Substitutions in a minibinder against an Oryzihumus GNAT family acetyltransferase

The surface that the binder covers on this GNAT family acetyltransferase from Oryzihumus centres on a set of β-strands, bordered by loops and helices. It combines aromatic and aliphatic side chains with several charged groups and with backbone available for hydrogen bonding. The binder, 90 residues long, meets it mainly through its fourth helix, the following loop and a short strand near the C-terminus. All structures and binding effects described here are computed rather than measured.

Target sequence: MSLQLDPMTEAEVDDYRVRSEEGYVRQRVDLGGEDEGDARRIAAEQMAEYFPEGRPGEGHHLFLARDGETGEVAGQLWLHERPHAVGTAVWVFDVEVAQAHRGKGLGRELMTWAEGWARDRGAAEIGLNVFGGNTVARALYGSLGYAETAVNMAKKLMP

Starting binder sequence: SEVIKRLEGFLEALIEARGNVEEVLKIAPAFIEFVKALVKAYGLSEDWLKALAEAKAKVKNEGDTEEFIKLAKNMVEYMKPYDYQSKFKL

Here is the predicted structure of the unmutated complex.
């Protein structure tokens, strides 16, 4: 593996929260087609829920991924561990490869690391949502054996 | 989501019924049927239904309402991330 993943420091979390909220707004607008005001309200509410008083809530784990040779930040990963009927389940909240490092298979490395992390903690499953328009991510997850469970679909009808 | 709202409603009723075998057994069949529908619709593990059946048996046979309520709480928490659209930049 070319990546080294470590838990984010408190300072790294503080920086991440701001970047992550804005990035999530952009994704909901650009990929989800949502009104910007609505997207900002939803993002703020969810981030407050997941970072009570600015710190990761129970079961939330945040990692920076660095190039193992250079130490350069190459990506980030946000996982949430929660109860299942038997054992636990992990949810992938964020997988990001830094722009300068894209196109090199690092997304697959991050997801493979996350799956290993989940297995080592005894998780029964790993899950995620992905916007239908994120074709790169969907192709990656399909190749890793993720199966669709529920799909939201819509058809625009002319007035 | 309507799913989370429905699950939370069941959980609230079950917490109100904590320690009351008869009241939990009144609620349990409807909750189990709703979870059964979720398992089918979302392709969830059958382990949810197995665990709920075992917990219901503990309510009936041992008077222990806590395992059933715990599973209901776990189901709410388990389903909550389905409302969050994960962020991906690859």
């Amino acid at each position: 593996m070319s990546l080294q993943l470590d838990p984010m420091t408190e300072a790294e979390v503080d920086d991440y929260r701001v970047r992550s909220e804005e990035g999530y707004v952009r994704q909901r607008v650009d990929l989800g087609g949502e009104d910007e005001g609505d997207a900002r309200r939803i993002a703020a509410e969810q981030m407050a829920e997941y970072f009570p008083e600015g710190r990761p809530g129970e079961g939330h784990h945040l990692f920076l991924a660095r190039d193992g040779e250079t130490g350069e930040v190459a990506g980030q990963l946000w996982l949430h561990e929660r109860p299942h009927a038997v054992g636990t389940a992990v949810w992938v909240f964020d997988v990001e490869v830094a722009q300068a490092h894209r196109g090199k298979g690092l997304g697959r490395e991050l997801m493979t690391w996350a799956e290993g992390w989940a297995r080592d903690r005894g998780a029964a499953e790993i899950g995620l949502n992905v916007f239908g328009g994120n074709t790169v991510a969907r192709a990656l997850y399909g190749s890793l054996g993720y199966a669709e469970t529920a799909v939201n679909m819509a058809k625009k009808l002319m007035p | 989501s309507e799913v989370i709202k429905r699950l939370e409603g069941f959980l609230e009723a079950l917490i109100e019924a904590r320690g009351n075998v008869e009241e939990v057994l009144k609620i349990a069949p409807a909750f189990i049927e709703f979870v059964k529908a979720l398992v089918k619709a979302y392709g969830l593990s059958e382990d949810w239904l197995k665990a709920l059946a075992e917990a219901k048996a503990k309510v009936k046979n041992e008077g222990d309402t806590e395992e059933f309520i715990k599973l209901a709480k776990n189901m709410v928490e388990y389903m909550k991330p389905y409302d969050y659209q994960s962020k991906f930049k690859l």

Each variant carries substitutions in the binder and is compared with the current lead from which it is made, initially the starting design.

1. Y78E with F88V is predicted to weaken binding greatly. In the current lead, binder Y78 in the fourth helix lies against target R82, H84, A89 and E125 and hydrogen-bonds to E125. Binder F88, in the strand, occupies a hydrophobic pocket that includes target V95, A137 and Y141. The variant cannot be placed reliably on the target, so its contacts are unknown. A glutamate would remove aromatic packing and might repel target E125, but the two substitutions are not separated here. Neither is kept.

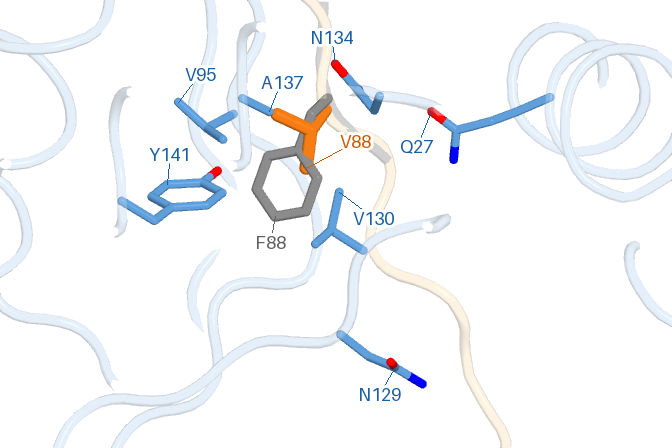
F88V is shown near target V95, N134, A137 and Y141, with the old side chain gray, the new one orange and target residues blue. Only one of the repeated predictions is pictured each time, with dashes for its possible hydrogen bonds; the text counts only contacts that most of the models share.

2. With F88M, predicted affinity is essentially unchanged. Methionine retains contact with target V95, L128, A137 and Y141 and the backbone hydrogen bond to N134, but loses Q27, V92 and V130. Binder K87 gains a salt bridge to target E96. The pocket apparently does not require an aromatic ring. The starting design remains the current lead.

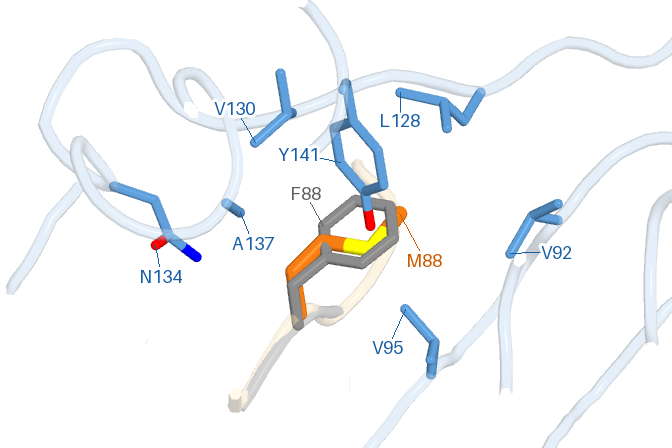
F88M is shown among target V95, L128, A137 and Y141.

3. K89R makes little difference to predicted binding and is not retained. Like lysine, arginine at this strand position pairs its backbone with target V95 and V97 and rests against E96 and R102. Its positive charge comes close to that of target R102, with no evident net cost.

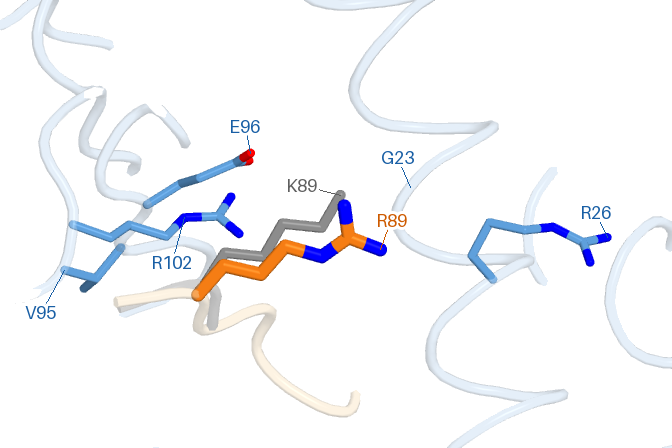
K89R appears beside target V95, E96 and R102.

4. Predicted binding stays about level with Y84F and K89L, and the current lead stands. In the binder loop, phenylalanine keeps the tyrosine's contacts with target Y24, Q46, Y50, W78 and F93, suggesting that the hydroxyl adds little. Leucine preserves the strand pairing but no longer touches target R102, while binder K87 gains a salt bridge to target E96.

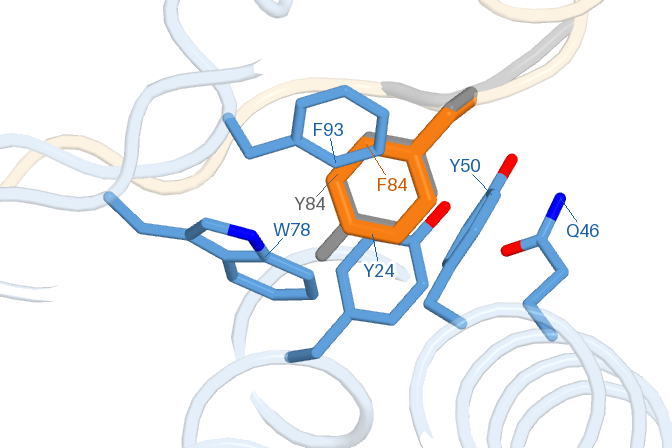
Y84F is drawn with target Y24, Q46, Y50, W78 and F93.

5. Combining Y84W with L90M leaves predicted affinity much the same. Tryptophan adds contact with target M47 and a hydrogen bond to the backbone of F93. At the binder's C-terminus, methionine exchanges target V95 and A137 for V97, G107 and V136, keeping L140. Binder F88 also gains target L140 but loses L128 and V130. The gains and losses may offset each other, and neither substitution is adopted.

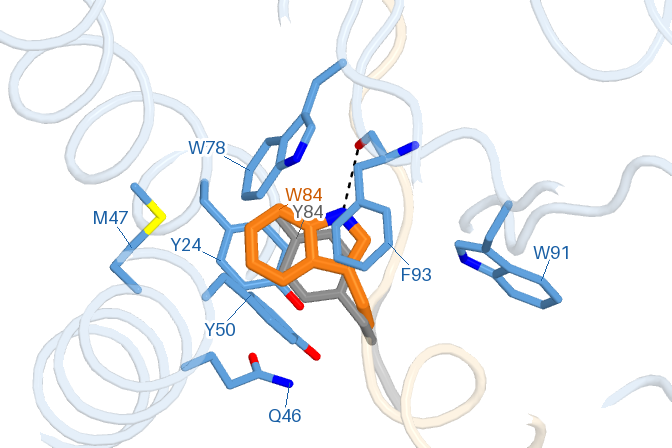
Y84W is shown with target Y24, M47, Y50, W78 and F93.

6. Predicted affinity falls with Y82N and K89Y, so both are discarded. At the end of the fourth helix, asparagine still touches target W91 and keeps the backbone hydrogen bond to N129, although a small amide probably packs less well against tryptophan than tyrosine does. Binder Y89 keeps its backbone pairing with target V97 but loses that with V95. Either change could account for the decline.

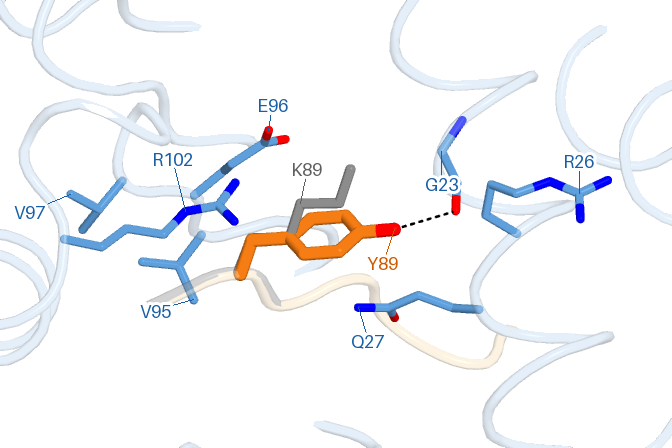
K89Y appears with target V95, E96, V97 and R102.

7. K89S has no appreciable effect on predicted binding. Serine gives up contact with target R102 but keeps E96 and the backbone hydrogen bonds to V95 and V97. Together with the arginine and leucine variants, this suggests that binder position 89 contributes chiefly through its backbone. The current lead keeps its lysine.

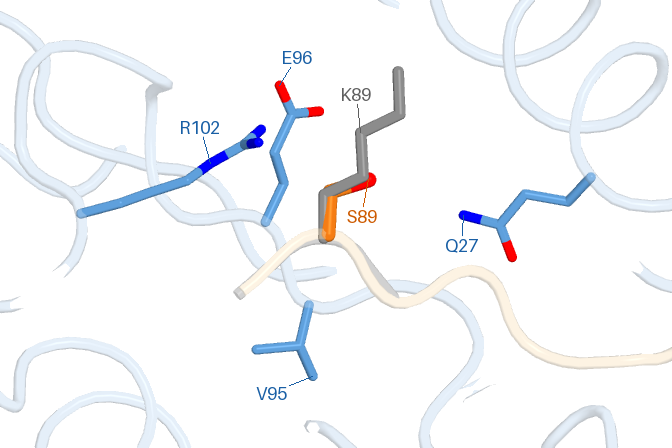
K89S is drawn beside target Q27, V95, E96 and R102.

8. L44V with L90V is predicted to strengthen binding, and this variant becomes the current lead. Binder position 44, in a loop, has no persistent target contact before or after. Binder L90 lay against target V95, A137 and L140, whereas valine meets V97 and G107 and forms a backbone hydrogen bond with G103. Binder F88 trades target L128 and V130 for V136 and L140. Methionine reached target V97 and G107 without benefit in variant 5, so the new hydrogen bond is a plausible explanation, though a contribution from L44V cannot be excluded.

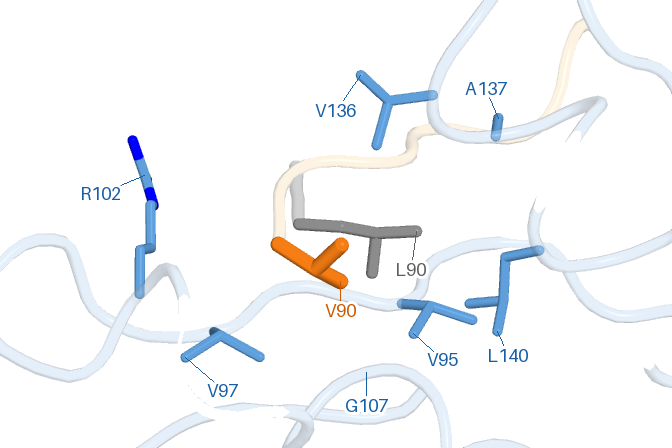
L90V is shown among target V95, V97, G107, A137 and L140.

9. For N74K with Q85E, predicted binding is weaker. Binder position 74, in the fourth helix, touches target P83 with either side chain. In the loop, glutamate gains a salt bridge to target R28 and a hydrogen bond to Y24, but loses contact with N129 and a backbone hydrogen bond to Q27. Binder Y84 also loses its backbone bond to target N129. The new polar contacts may not repay the cost of desolvating a charge, although the lysine could also be responsible. Neither is carried forward.

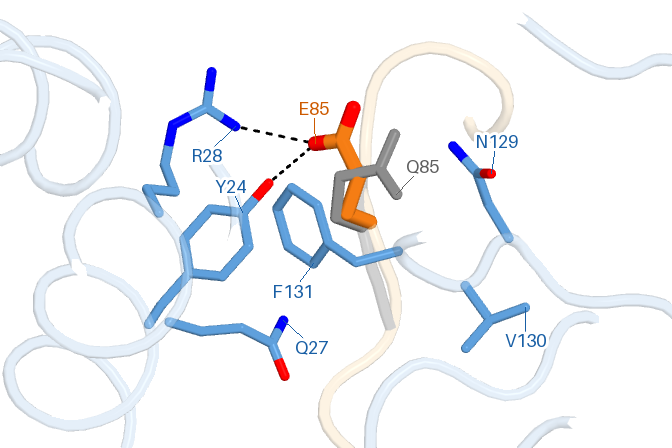
Q85E appears with target Y24, Q27, R28, N129 and F131.

10. A41H and P81Y together lower predicted affinity and are dropped. Binder position 41, in the second helix, only grazes target T149 and A150 in both forms. Binder P81, in the fourth helix, sits against target R82, W91 and F93, while tyrosine leaves R82 for Y50 and H80. Backbone hydrogen bonds from binder Y42 to target T149 and from binder D83 to target Q46 disappear, perhaps because the larger side chains shift the binder's seating.

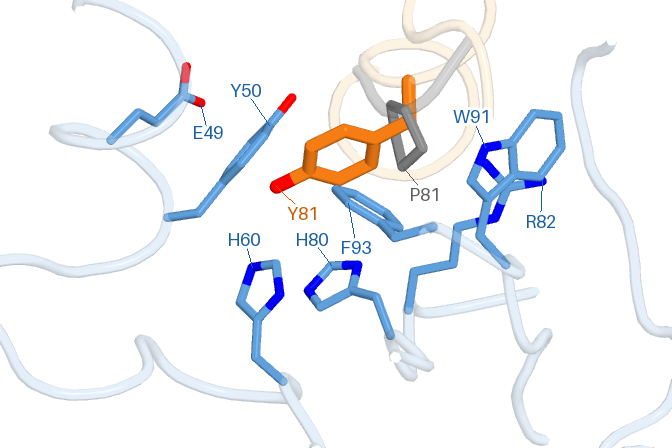
P81Y is drawn with target Y50, H80, R82, W91 and F93.

11. Predicted affinity falls sharply with Y78R and S86M, leaving the current lead in place. Binder S86, in the loop, hydrogen-bonds to the backbone of target V92 and N129, a role that a methionine side chain is unlikely to fill. Arginine would replace the ring of binder Y78 with a positive charge near target R82. Both explanations are tentative, since the variant yields no dependable model of the complex.

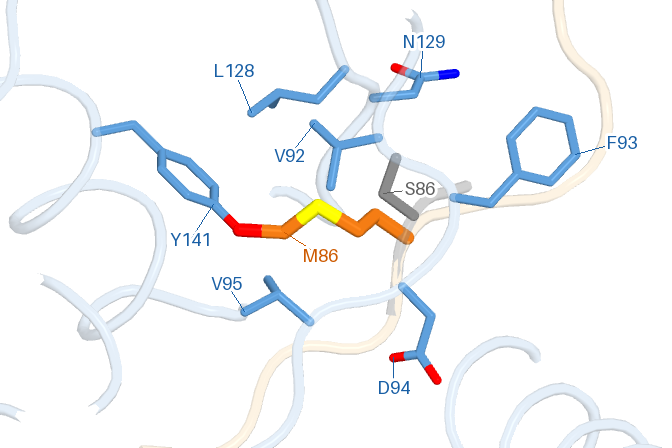
S86M is shown among target V92, F93, L128 and N129.

12. With P81D and Q85V, predicted binding is much stronger, and both enter the current lead. Aspartate keeps the proline's contacts with target R82, W91 and F93, adding a salt bridge to R82, a hydrogen bond to H80 and a backbone hydrogen bond to W91. Valine keeps the glutamine's contacts and extends its packing from target N129 and F131 to V130. The backbone bond of binder Y84 moves from target N129 to W91. Charge complementarity and nonpolar packing may both contribute, in unknown proportions.

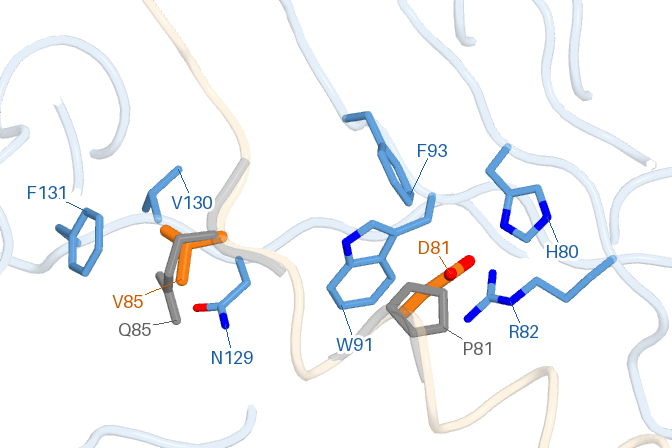
Q85V and P81D appear with target H80, R82, W91, N129, V130 and F131.

13. Y82W with V85A is predicted to weaken binding substantially, and neither is kept. Tryptophan makes the same contacts as tyrosine with target W91 and N129, so these reveal no penalty for its bulk. Alanine still touches target F131 but loses N129, V130 and the backbone hydrogen bond to Y24. Reduced packing at binder position 85 is a reasonable inference, though it is not isolated from Y82W.

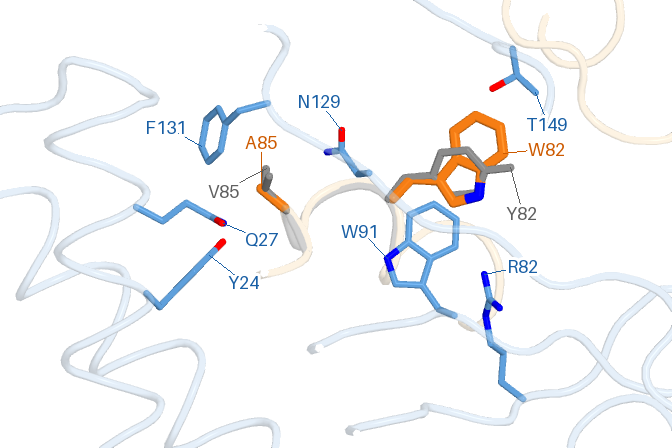
V85A and Y82W are drawn with target Y24, Q27, W91, N129 and F131.

14. Pairing Y78I with V85A gives far weaker predicted binding, and the current lead is unchanged. No trustworthy bound arrangement emerges from which to read new contacts. Isoleucine lacks the tyrosine's ring and cannot supply its side-chain hydrogen bond to target E125, while alanine presumably offers less surface to target N129 and V130. Either loss, or both, may matter.

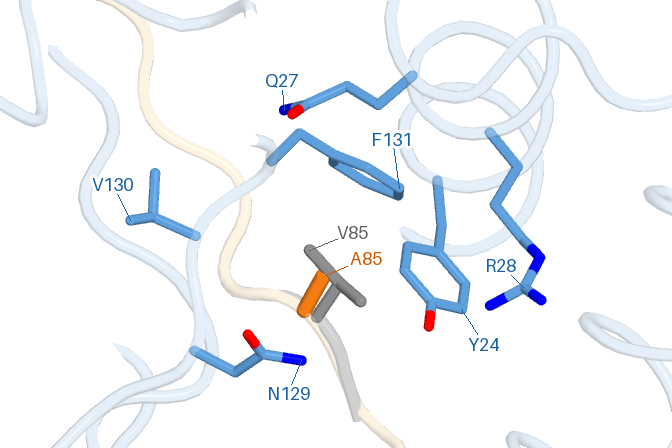
V85A is shown near target Y24, Q27, N129, V130 and F131.

15. Predicted affinity rises with F88V alone, which joins the current lead. Valine keeps contact with target A137 and Y141 and the backbone hydrogen bond to N134, exchanging V136 and L140 for V95. Binder S86 gains contact with target L128. A compact, β-branched residue may suit the strand and its pocket better than phenylalanine or methionine. The result points to Y78E as the likelier liability in variant 1, although the surrounding binder sequence has since changed.

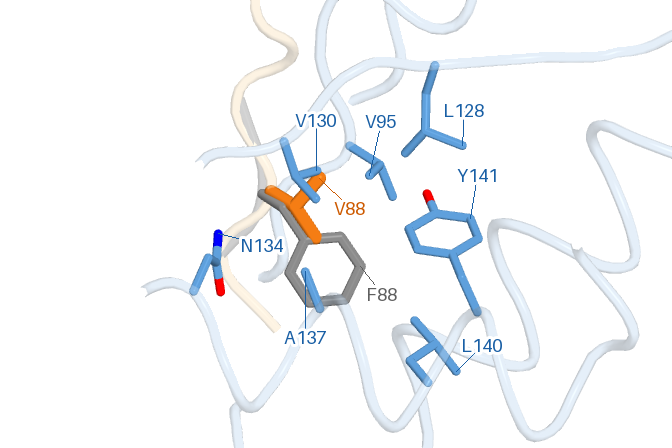
F88V appears among target V95, L128, N134, A137, L140 and Y141.

The best design overall is variant 15, which carries L44V, P81D, Q85V, F88V and L90V. Its predicted binding is much stronger than that of the starting design, and its interface is modelled with confidence.

Final binder sequence: SEVIKRLEGFLEALIEARGNVEEVLKIAPAFIEFVKALVKAYGVSEDWLKALAEAKAKVKNEGDTEEFIKLAKNMVEYMKDYDYVSKVKV

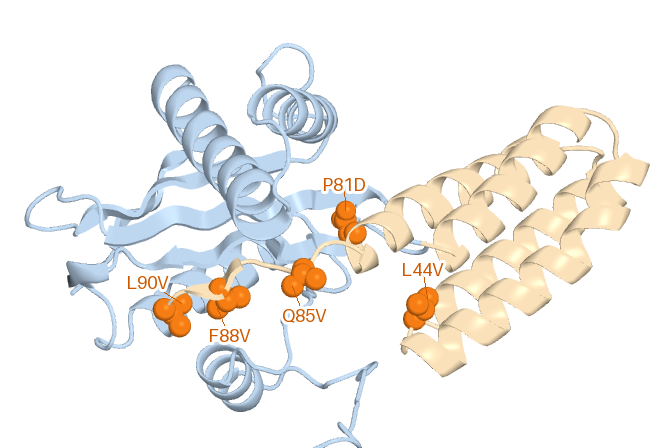
The whole final complex is shown with the target pale blue, the binder pale orange and the side chains that differ from the start as orange spheres.

Against this target, the predictions favor a binder that combines backbone pairing with a helix seated beside it. Binder residues 87 and 89 pair with the target strand at F93, V95 and V97, and binder residue 90 extends the backbone bonding to target G103. Compact hydrophobic side chains are favored around this segment: valine at binder position 85 against target V130 and F131, at 88 against target V95, A137 and Y141, and at 90 against target V97, G107 and L140. Of these, only the valine at 88 is tested alone.

In the binder's helix, the favored residues are tyrosine at 78 beside target E125, aspartate at 81 facing target H80 and R82, and tyrosine at 82 on target W91. In its loop, serine at 86 bonds to the target backbone, and position 84 appears to accept different aromatic rings. Binder position 89 tolerates varied side chains where its pairing survives. The predictions argue against replacing binder Y78, Y82 or S86, placing a bulky ring at 81 or 89, or using alanine or glutamate at 85, although each of these cautions rests on variants with two substitutions.